# Fitting a minibinder to a bacterial COQ10 START domain protein

A tryptophan sat on a helix of our target, its broad ring surrounded by leucines, with a lysine one turn away and aromatic loops nearby. The target was a bacterial coenzyme Q-binding protein with a COQ10 START domain, and its partner was a three-helix minibinder of 68 residues. Every structure and outcome you will meet here was computed, and none was measured in a lab.

The target: MSEKIAVKGDWLVHADRAAVYAIISDFERMPEHFPRIAHAMKLLKREGQLLTLEAQAASFGKYFPKVKIKLEVELLPDRGYRCQTHNLSFNTRGDEELLLSDAPEGTRIEYTYYVALQYPLFLPLYAWLTRKLALPFWKHSFIDRLEEILNPQPR

The starting binder: QRRSRELLREFREVLREALKRADEDDSVSRDFLQPLYSAFQFIAESGDEEAIREFEEQIKEFKKYLRQ

Backbone model:
């Protein structure tokens, strides 16, 4: 059994849950909404709430080369999504869950991402890099961007 | 910066030892190693003294890990 890296986030976005869901669930427009993360997104298959996509994206931040990722998404209407990823460049697999809930000032986002590393001997180095570089990059590139989309004229 | 070059030299030596250990069971691809090294190089060359100090500690911890 290979060891996994867990990346967790807990954030607040100042918009109602339906508005947040409308943006985060629109995977095909991810390059438009989140250009720091995704450069291209191609829908391969749709079966109701199940999506299969292929992306060209940044994996953990701008310091990594762009990668090709296959995504298997389960949309959870108005609640978030689950996603299985296969990063074809690093040959890593991950499980991602993003869940939305109401909060007094907007929407709470609970994010969990587990990834297994092809070369487990290097896991301690990779885990440290992930937490030091990738998580702040993700917060900036996804969460802060989402806030900008939903609140383009801050008070 | 002279200090960042010395730090990266030590890191390369540690990576070389890790590669020897891994090479018996599987080959580690360049497509994995190059972005890993580049991320640590960015930190070493960042001028962020706290990040550089943390990297020095990661080298020490990784050496211990390799010895088991």
């Amino acid at each position: 059994m290979s060891e996994k890296i867990a990346v967790k986030g807990d954030w607040l976005v100042h918009a109602d849950r339906a508005a947040v869901y409308a943006i985060i669930s629109d995977f095909e427009r991810m390059p438009e909404h989140f250009p720091r993360i995704a450069h291209a997104m191609k829908l391969l298959k749709r079966e109701g709430q199940l999506l299969t996509l292929e992306a060209q994206a940044a994996s953990f931040g701008k310091y990594f080369p762009k990668v090709k990722i296959k995504l298997e998404v389960e949309l959870l209407p108005d609640r978030g999504y689950r996603c299985q990823t296969h990063n074809l460049s690093f040959n890593t697999r991950g499980d991602e869950e993003l869940l939305l809930s109401d909060a007094p000032e907007g929407t709470r986002i609970e994010y969990t991402y587990y990834v297994a590393l092809q070369y487990p001997l290097f896991l301690p180095l990779y885990a440290w890099l992930t937490r030091k570089l990738a998580l702040p990059f993700w917060k900036h590139s996804f969460i802060d961007r989402l806030e900008e989309i939903l609140n383009p004229q801050p008070r | 910066q002279r200090r960042s070059r010395e730090l990266l030299r030590e890191f390369r030596e540690v990576l070389r030892e890790a590669l020897k250990r891994a090479d018996e069971d599987d080959s580690v691809s360049r497509d994995f190693l190059q972005p890993l090294y580049s991320a640590f190089q960015f930190i070493a060359e960042s001028g962020d003294e706290e990040a550089i100090r943390e990297f020095e500690e990661q080298i020490k911890e990784f050496k211990k890990y390799l010895r088991q």

In the starting model, the binder's helix 2 ran from the target's Phe90 toward that tryptophan, Trp128, while helices 1 and 3 met the target around Leu121, Phe122 and Leu125. Each round edited the best design so far, which we'll call the template.

## Round 1

Variant L36I/A51D/E54Q/L66M had lower predicted affinity for the target than the template. On helix 3, the salt bridge to the target's Lys132 moved from Glu54 to Asp51, with Gln54 keeping a hydrogen bond to it. Ile36 packed against the target's Leu129, and Met66 stayed on its Leu121. These reasonable-looking contacts did not explain the decline.

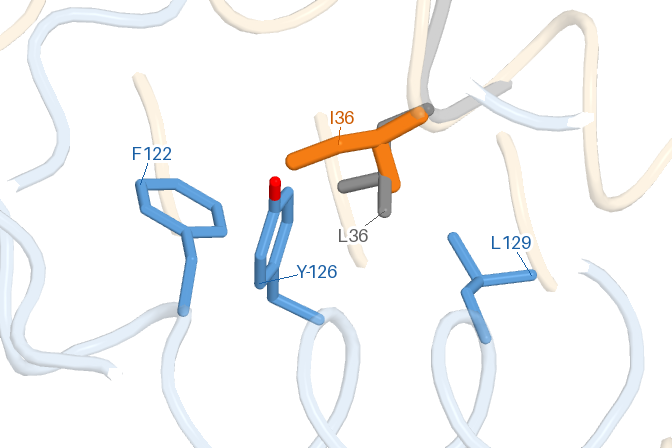
L36I beside the target's Phe122, Tyr126 and Leu129, with the old side chain gray, the new one orange and target residues blue. In every panel, a dashed line is a polar contact in that particular model; some don't hold up in repeat predictions, and the text doesn't count them.

## Round 2

According to the prediction, F11L/L19F/I43R/Q58E made the binder far worse at holding the target. No reliable pose emerged. Ile43 and Gln58 had both rested on the target's Trp128, and Phe11 on its Leu125. Putting charges against that greasy surface may have been costly, though we could not separate the edits.

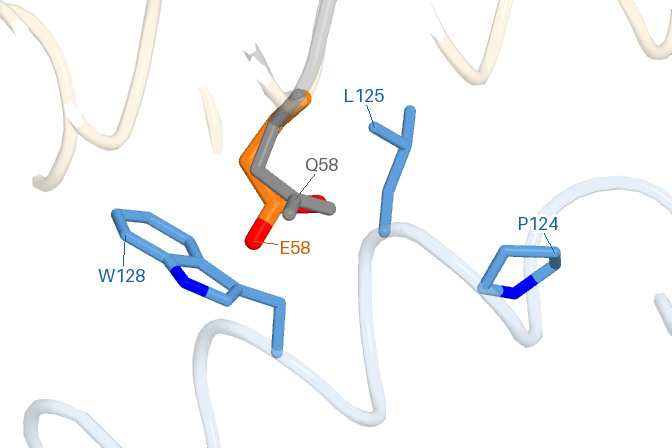
Q58E, overlaid on the template's pose, near the target's Pro124, Leu125 and Trp128.

## Round 3

There was reason to expect that F62L made binding much weaker. Phe62, on helix 3, had covered the target's Leu125, and with leucine there the binder could not be placed with confidence. Leucine is also hydrophobic, so this template probably depended on the ring's size or shape.

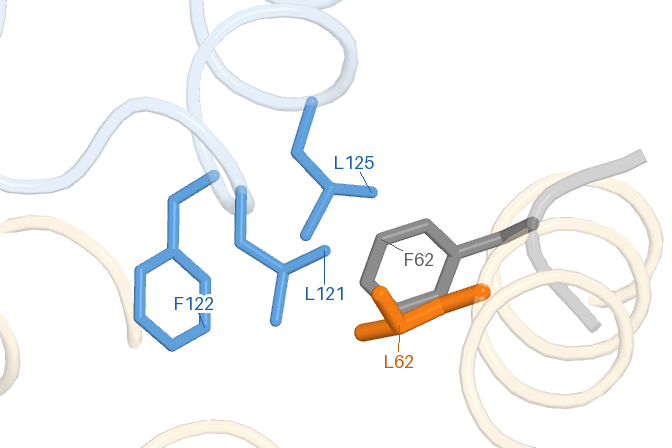
F62L near the target's Leu121, Phe122 and Leu125.

## Round 4

Predicted affinity for A22R/D26E/L36Y/L66F fell far below the template's, and the pose was uncertain. Every edit enlarged a side chain. Leu36 had only grazed the target's Phe122, Tyr126 and Leu129, and Leu66 had lain on its Leu121, so crowding was one possible cause.

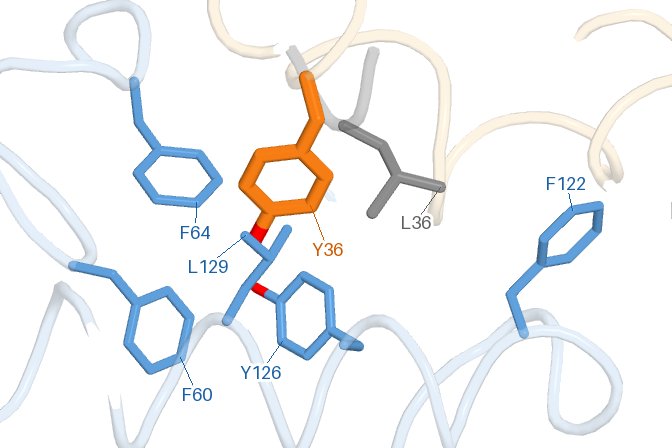
L36Y, overlaid on the template's pose, among the target's Phe60, Phe64, Phe122, Tyr126 and Leu129.

## Round 5

By the prediction, P35H/S38L/A51T/Y65R made the binder better at holding the target. Pro35 had packed only on the target's Phe90. His35 kept that contact, reached the target's Phe64 and Pro65, and hydrogen-bonded to its Ser59 and the Pro65 backbone. Leu38 joined it on Phe64 and Pro65, where serine had made no steady contact.

On helix 3, Thr51 packed against the target's Trp128 and Lys132, and Arg65 hydrogen-bonded to the backbone of its Pro120 and Leu121. Wider coverage of the aromatic loop plausibly helped, but no edit earned the credit alone. All four went into the new template.

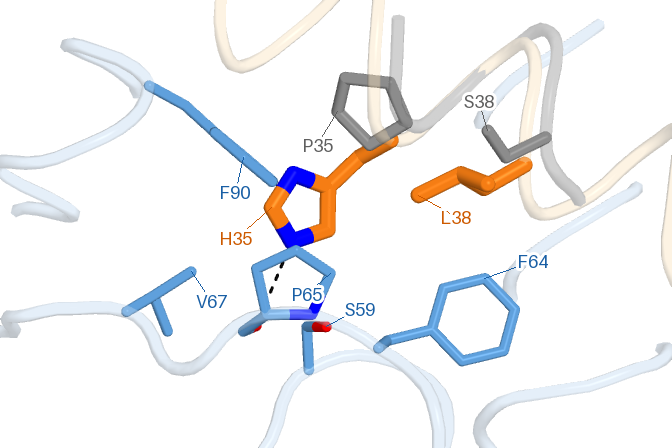
P35H and S38L beside the target's Ser59, Phe64, Pro65 and Phe90.

## Round 6

We could expect D31N/H35S/F40Y/F55I to weaken binding. Little Ser35 kept the target's Phe90 but gave up histidine's hydrogen bonds and its reach to Phe64 and Pro65, a likely cost. Tyr40 added a hydrogen bond to the backbone of the target's Leu125, and Ile55 packed on its Trp128, yet the set still lost ground.

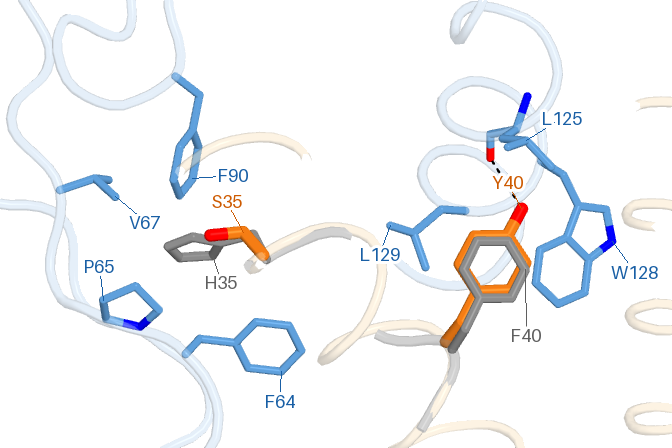
H35S and F40Y with the target's Phe64, Pro65, Phe90, Leu125, Trp128 and Leu129.

## Round 7

Variant S27Y/F32A/A39I/I43Y came out far below the template in predicted affinity, with no trustworthy pose. Phe32, on helix 2, had nestled among the target's Phe90, Leu117, Tyr119, Phe122 and Tyr126, a space alanine could hardly fill. The other edits added bulk at existing contacts, so the blame remained open.

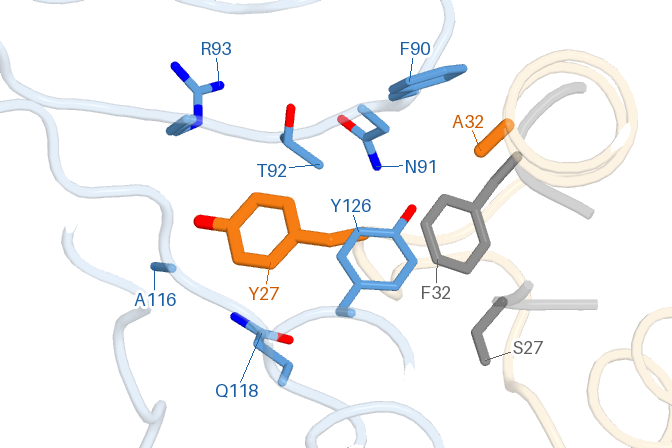
F32A and S27Y near the target's Phe90, Thr92, Gln118 and Tyr126.

## Round 8

According to the model, F32Y left the binder far worse at holding the target. Here we added just one hydroxyl. The ring kept the target's Phe90, Leu117 and Tyr126 but lost Tyr119 and Phe122, and the binder's loop lost hydrogen bonds from Ser27 and Ser29. The pocket apparently had little room for a polar tip.

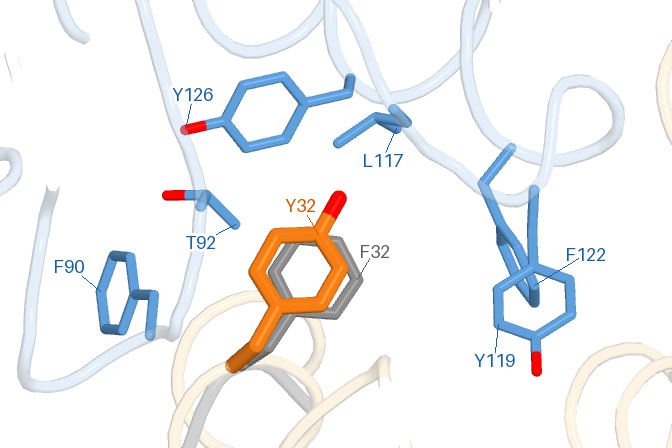
F32Y among the target's Phe90, Leu117, Tyr119, Phe122 and Tyr126.

## Round 9

There was reason to expect stronger binding from F55A. The big ring on helix 3 had scarcely reached the target's Trp128, yet alanine packed against it. Removing bulk may have let the binder settle differently: Phe32 gained the target's Thr92, and His35 exchanged the target's Pro65 for Phe60. This edit joined the template.

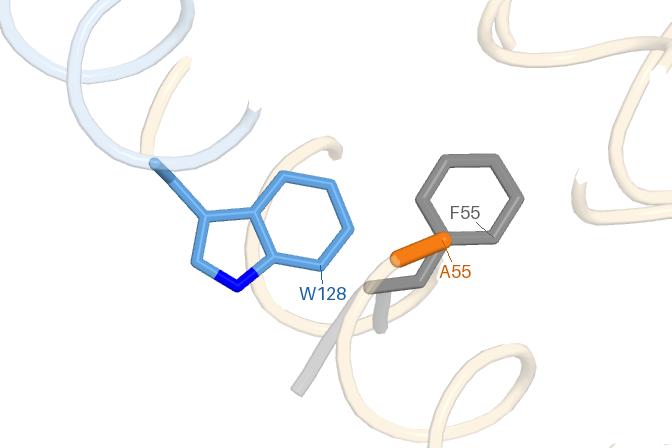
F55A beside the target's Trp128.

## Round 10

Variant F32L had lower predicted affinity than the new template. Leucine still met the target's Phe90 and Tyr126 but missed Thr92, Tyr119 and Phe122. Together with the tyrosine result, this suggested a pocket suited to a full, nonpolar ring.

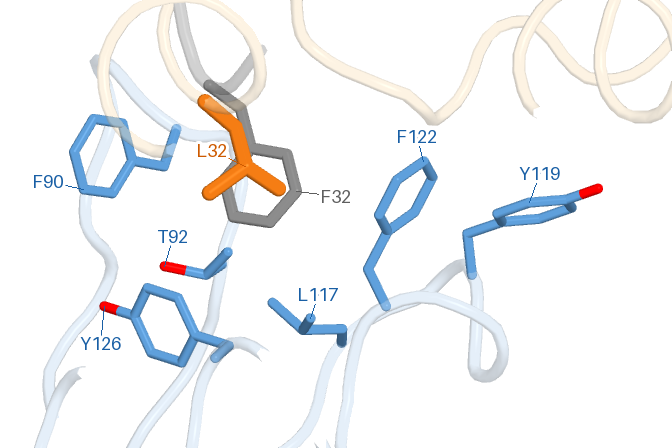
F32L among the target's Phe90, Thr92, Tyr119, Phe122 and Tyr126.

## Round 11

The prediction had L36A making the binder far worse at holding the target. By now Leu36 packed on the target's Phe122 and Tyr126, whereas alanine merely brushed its Leu129. Neighboring Phe32 and His35 lost contacts too, so the leucine probably supported a whole hydrophobic cluster.

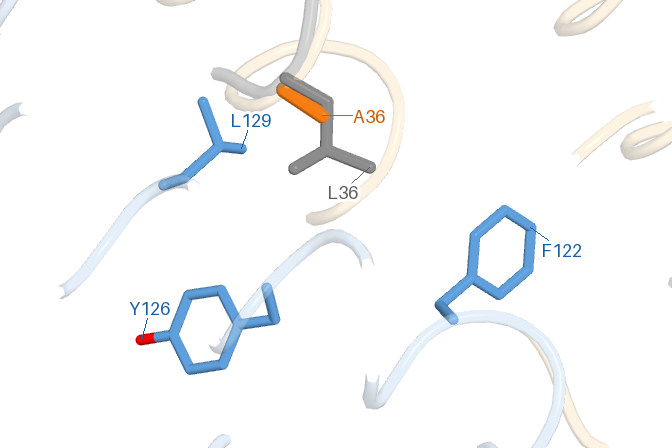
L36A facing the target's Phe122, Tyr126 and Leu129.

## Round 12

Much weaker binding was expected from D26Q/S27G/E54L/L66Y. Glu54 had hydrogen-bonded to the target's Trp128 and formed a salt bridge with its Lys132. Leucine could do neither and kept only the packing on Trp128. Tyr66 also slipped away from the target's Leu121, and Gly27 may have loosened the binder's loop, so several causes were possible.

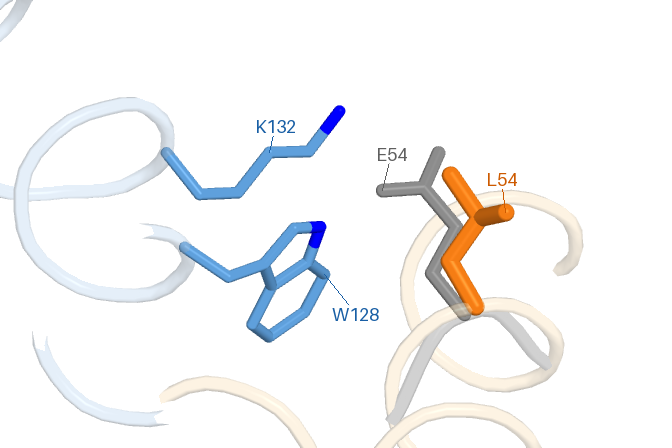
E54L beside the target's Trp128 and Lys132.

## Round 13

For S27H/A39G/F62L/L66A, predicted affinity was lower than the template's. Gly39 lost alanine's packing on the target's Phe60, Phe64 and Leu129, and Ala66 hardly reached its Leu121. Notice that Leu62 kept the target's Leu121 and Phe122 this time, so the loss of a pose in round 3 seemed to depend on context.

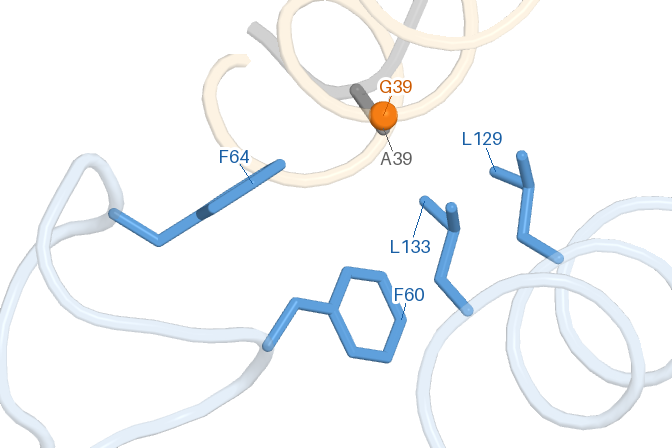
A39G facing the target's Phe60, Phe64, Leu129 and Leu133.

## Round 14

According to the prediction, F40P made the binder much worse at holding the target. Phe40 had spanned the target's Leu125, Trp128 and Leu129, while proline made no lasting contact. Proline also lacks the backbone NH a helix needs, so the cost may have combined lost packing with a disturbed helix 2.

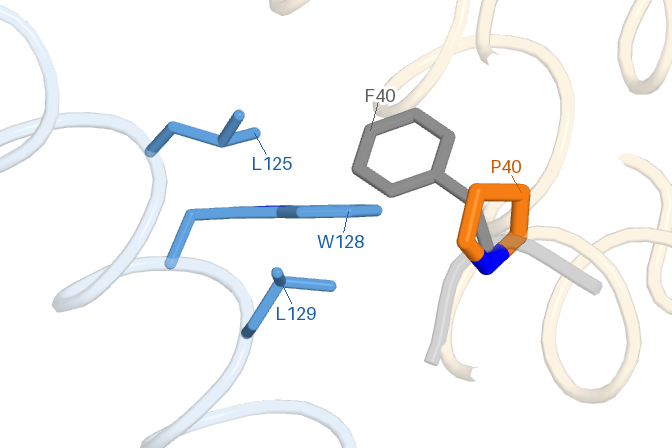
F40P opposite the target's Leu125, Trp128 and Leu129.

## Round 15

We had reason to expect far weaker binding from E54D/A55V/Q58Y/F62V, which yielded no dependable pose. These edits remade the face of helix 3 that met the target from Leu121 to Lys132. A shorter acid, added bulk beside the target's Trp128 or the missing ring at binder position 62 could each have contributed.

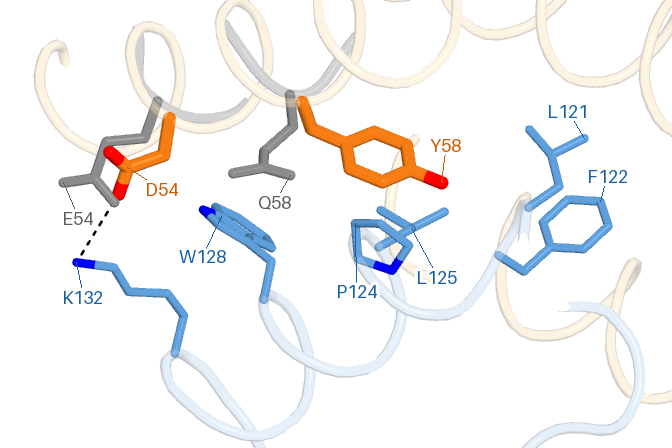
Q58Y and E54D near the target's Leu125, Trp128 and Lys132.

## Round 16

Variant F11E/V28E/I43L/E54Q had far lower predicted affinity than the template. Glu11 abandoned the target's Leu125, and Glu28 moved from its Tyr119 to Asn91. Gln54 reduced the salt bridge with the target's Lys132 to a hydrogen bond, while Leu43 kept isoleucine's partners. Charging two hydrophobic contacts was a plausible cause, though it was not isolated.

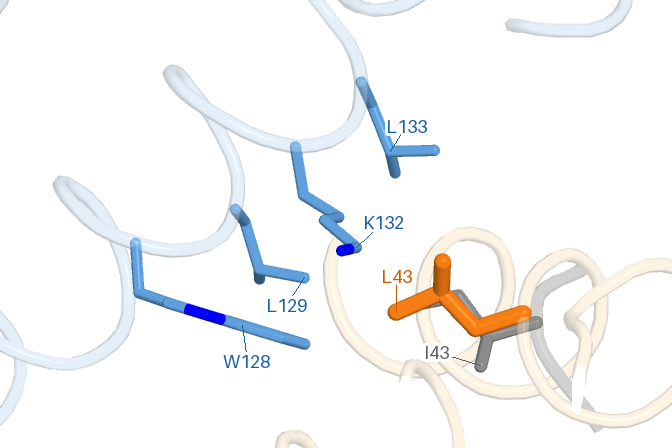
I43L beside the target's Trp128, Leu129, Lys132 and Leu133.

## Round 17

In the model, I43F made the binder worse at holding the target. The ring actually touched more, adding the target's Leu129 and Lys132 to Trp128 and Leu133. But along helix 2, Phe32, His35 and Phe42 each lost a partner. The extra bulk may have nudged the helix out of its best fit.

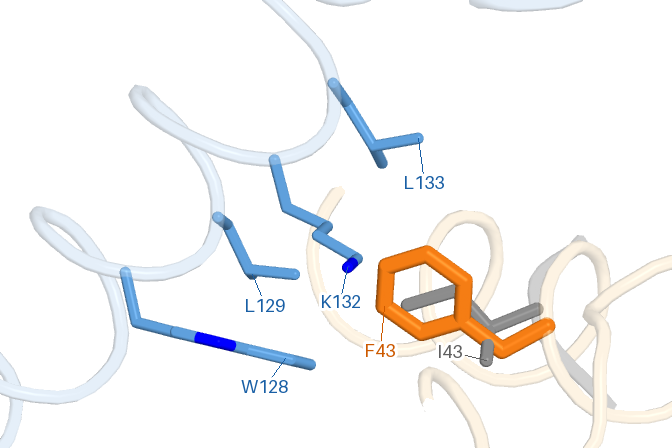
I43F against the target's Trp128, Leu129, Lys132 and Leu133.

## Round 18

D31E was expected to make binding neither stronger nor weaker. The longer acid, early in helix 2, reached the target's Ser89 as well as Phe90 but formed no salt bridge. The position seemed to accept either length, and the template kept aspartate.

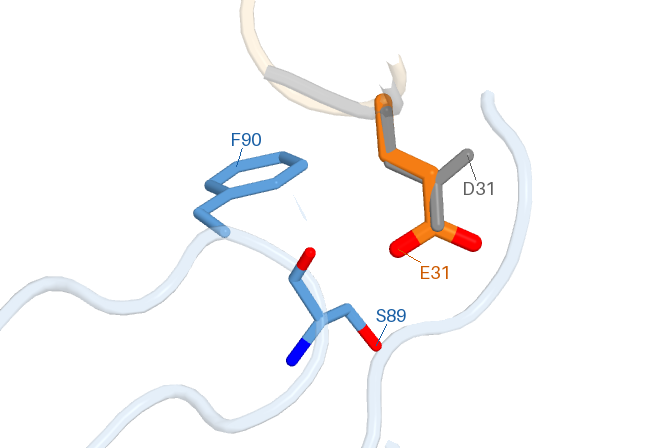
D31E beside the target's Ser89 and Phe90.

## Round 19

Variant S27P/H35F/A39G/L66I had lower predicted affinity than the template. Phe35 added the target's Ser59 and Tyr126 to histidine's contacts, Ile66 stayed on its Leu121, and Pro27 only skimmed its Tyr119. Gly39 again lost alanine's packing, and glycine tends to destabilize helices. That made it a suspect, although it was never tried alone.

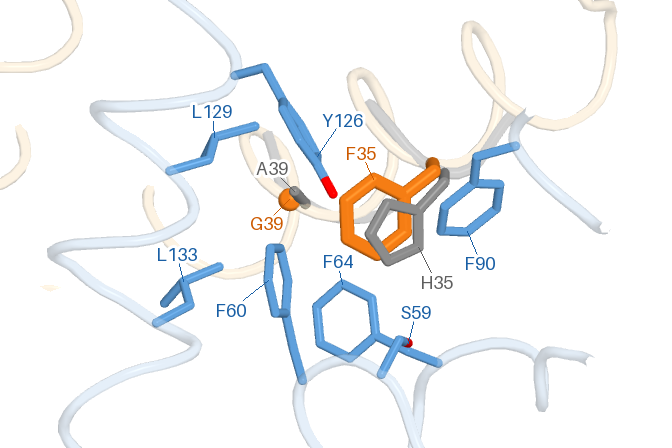
H35F and A39G among the target's Phe60, Phe64, Phe90, Tyr126 and Leu129.

## What this target wanted

The best design came from round 9 and carried P35H/S38L/A51T/F55A/Y65R. Its interface was modelled with confidence, and its predicted binding was far better than the starting binder's.

The final binder: QRRSRELLREFREVLREALKRADEDDSVSRDFLQHLYLAFQFIAESGDEETIREAEEQIKEFKKRLRQ

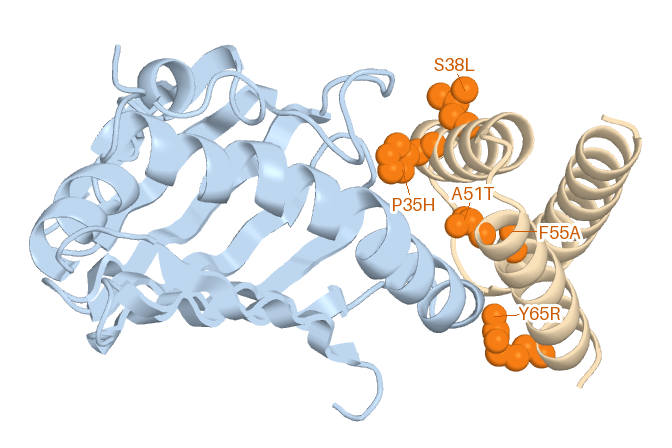
The final complex, with the target pale blue, the binder pale orange and side chains that differ from the start as orange spheres.

The predictions favored a closely fitted hydrophobic stripe on helix 2. That meant Phe32 in the aromatic pocket between the target's Phe90 and Tyr126, Leu36 on its Phe122 and Tyr126, and Phe40 and a moderately sized Ile43 against its Trp128. With less certainty, since they were tested only in groups, they favored His35, Leu38 and Ala39 against the target's loop around Phe64.

On helix 3, they favored a small Ala55 beside the target's Trp128 and a Phe62 ring near its Leu121 and Phe122. Grouped edits also suggested keeping Glu54 paired with the target's Lys132.

The predictions argued against shrinking binder positions 32 or 36, adding a hydroxyl at 32, or placing proline at 40 or a ring at 43. More tentatively, they discouraged glycine at 39 and new charges on hydrophobic contacts. Touching more of the target was not enough, and the favored side chains appeared to be those that fitted alongside their neighbors.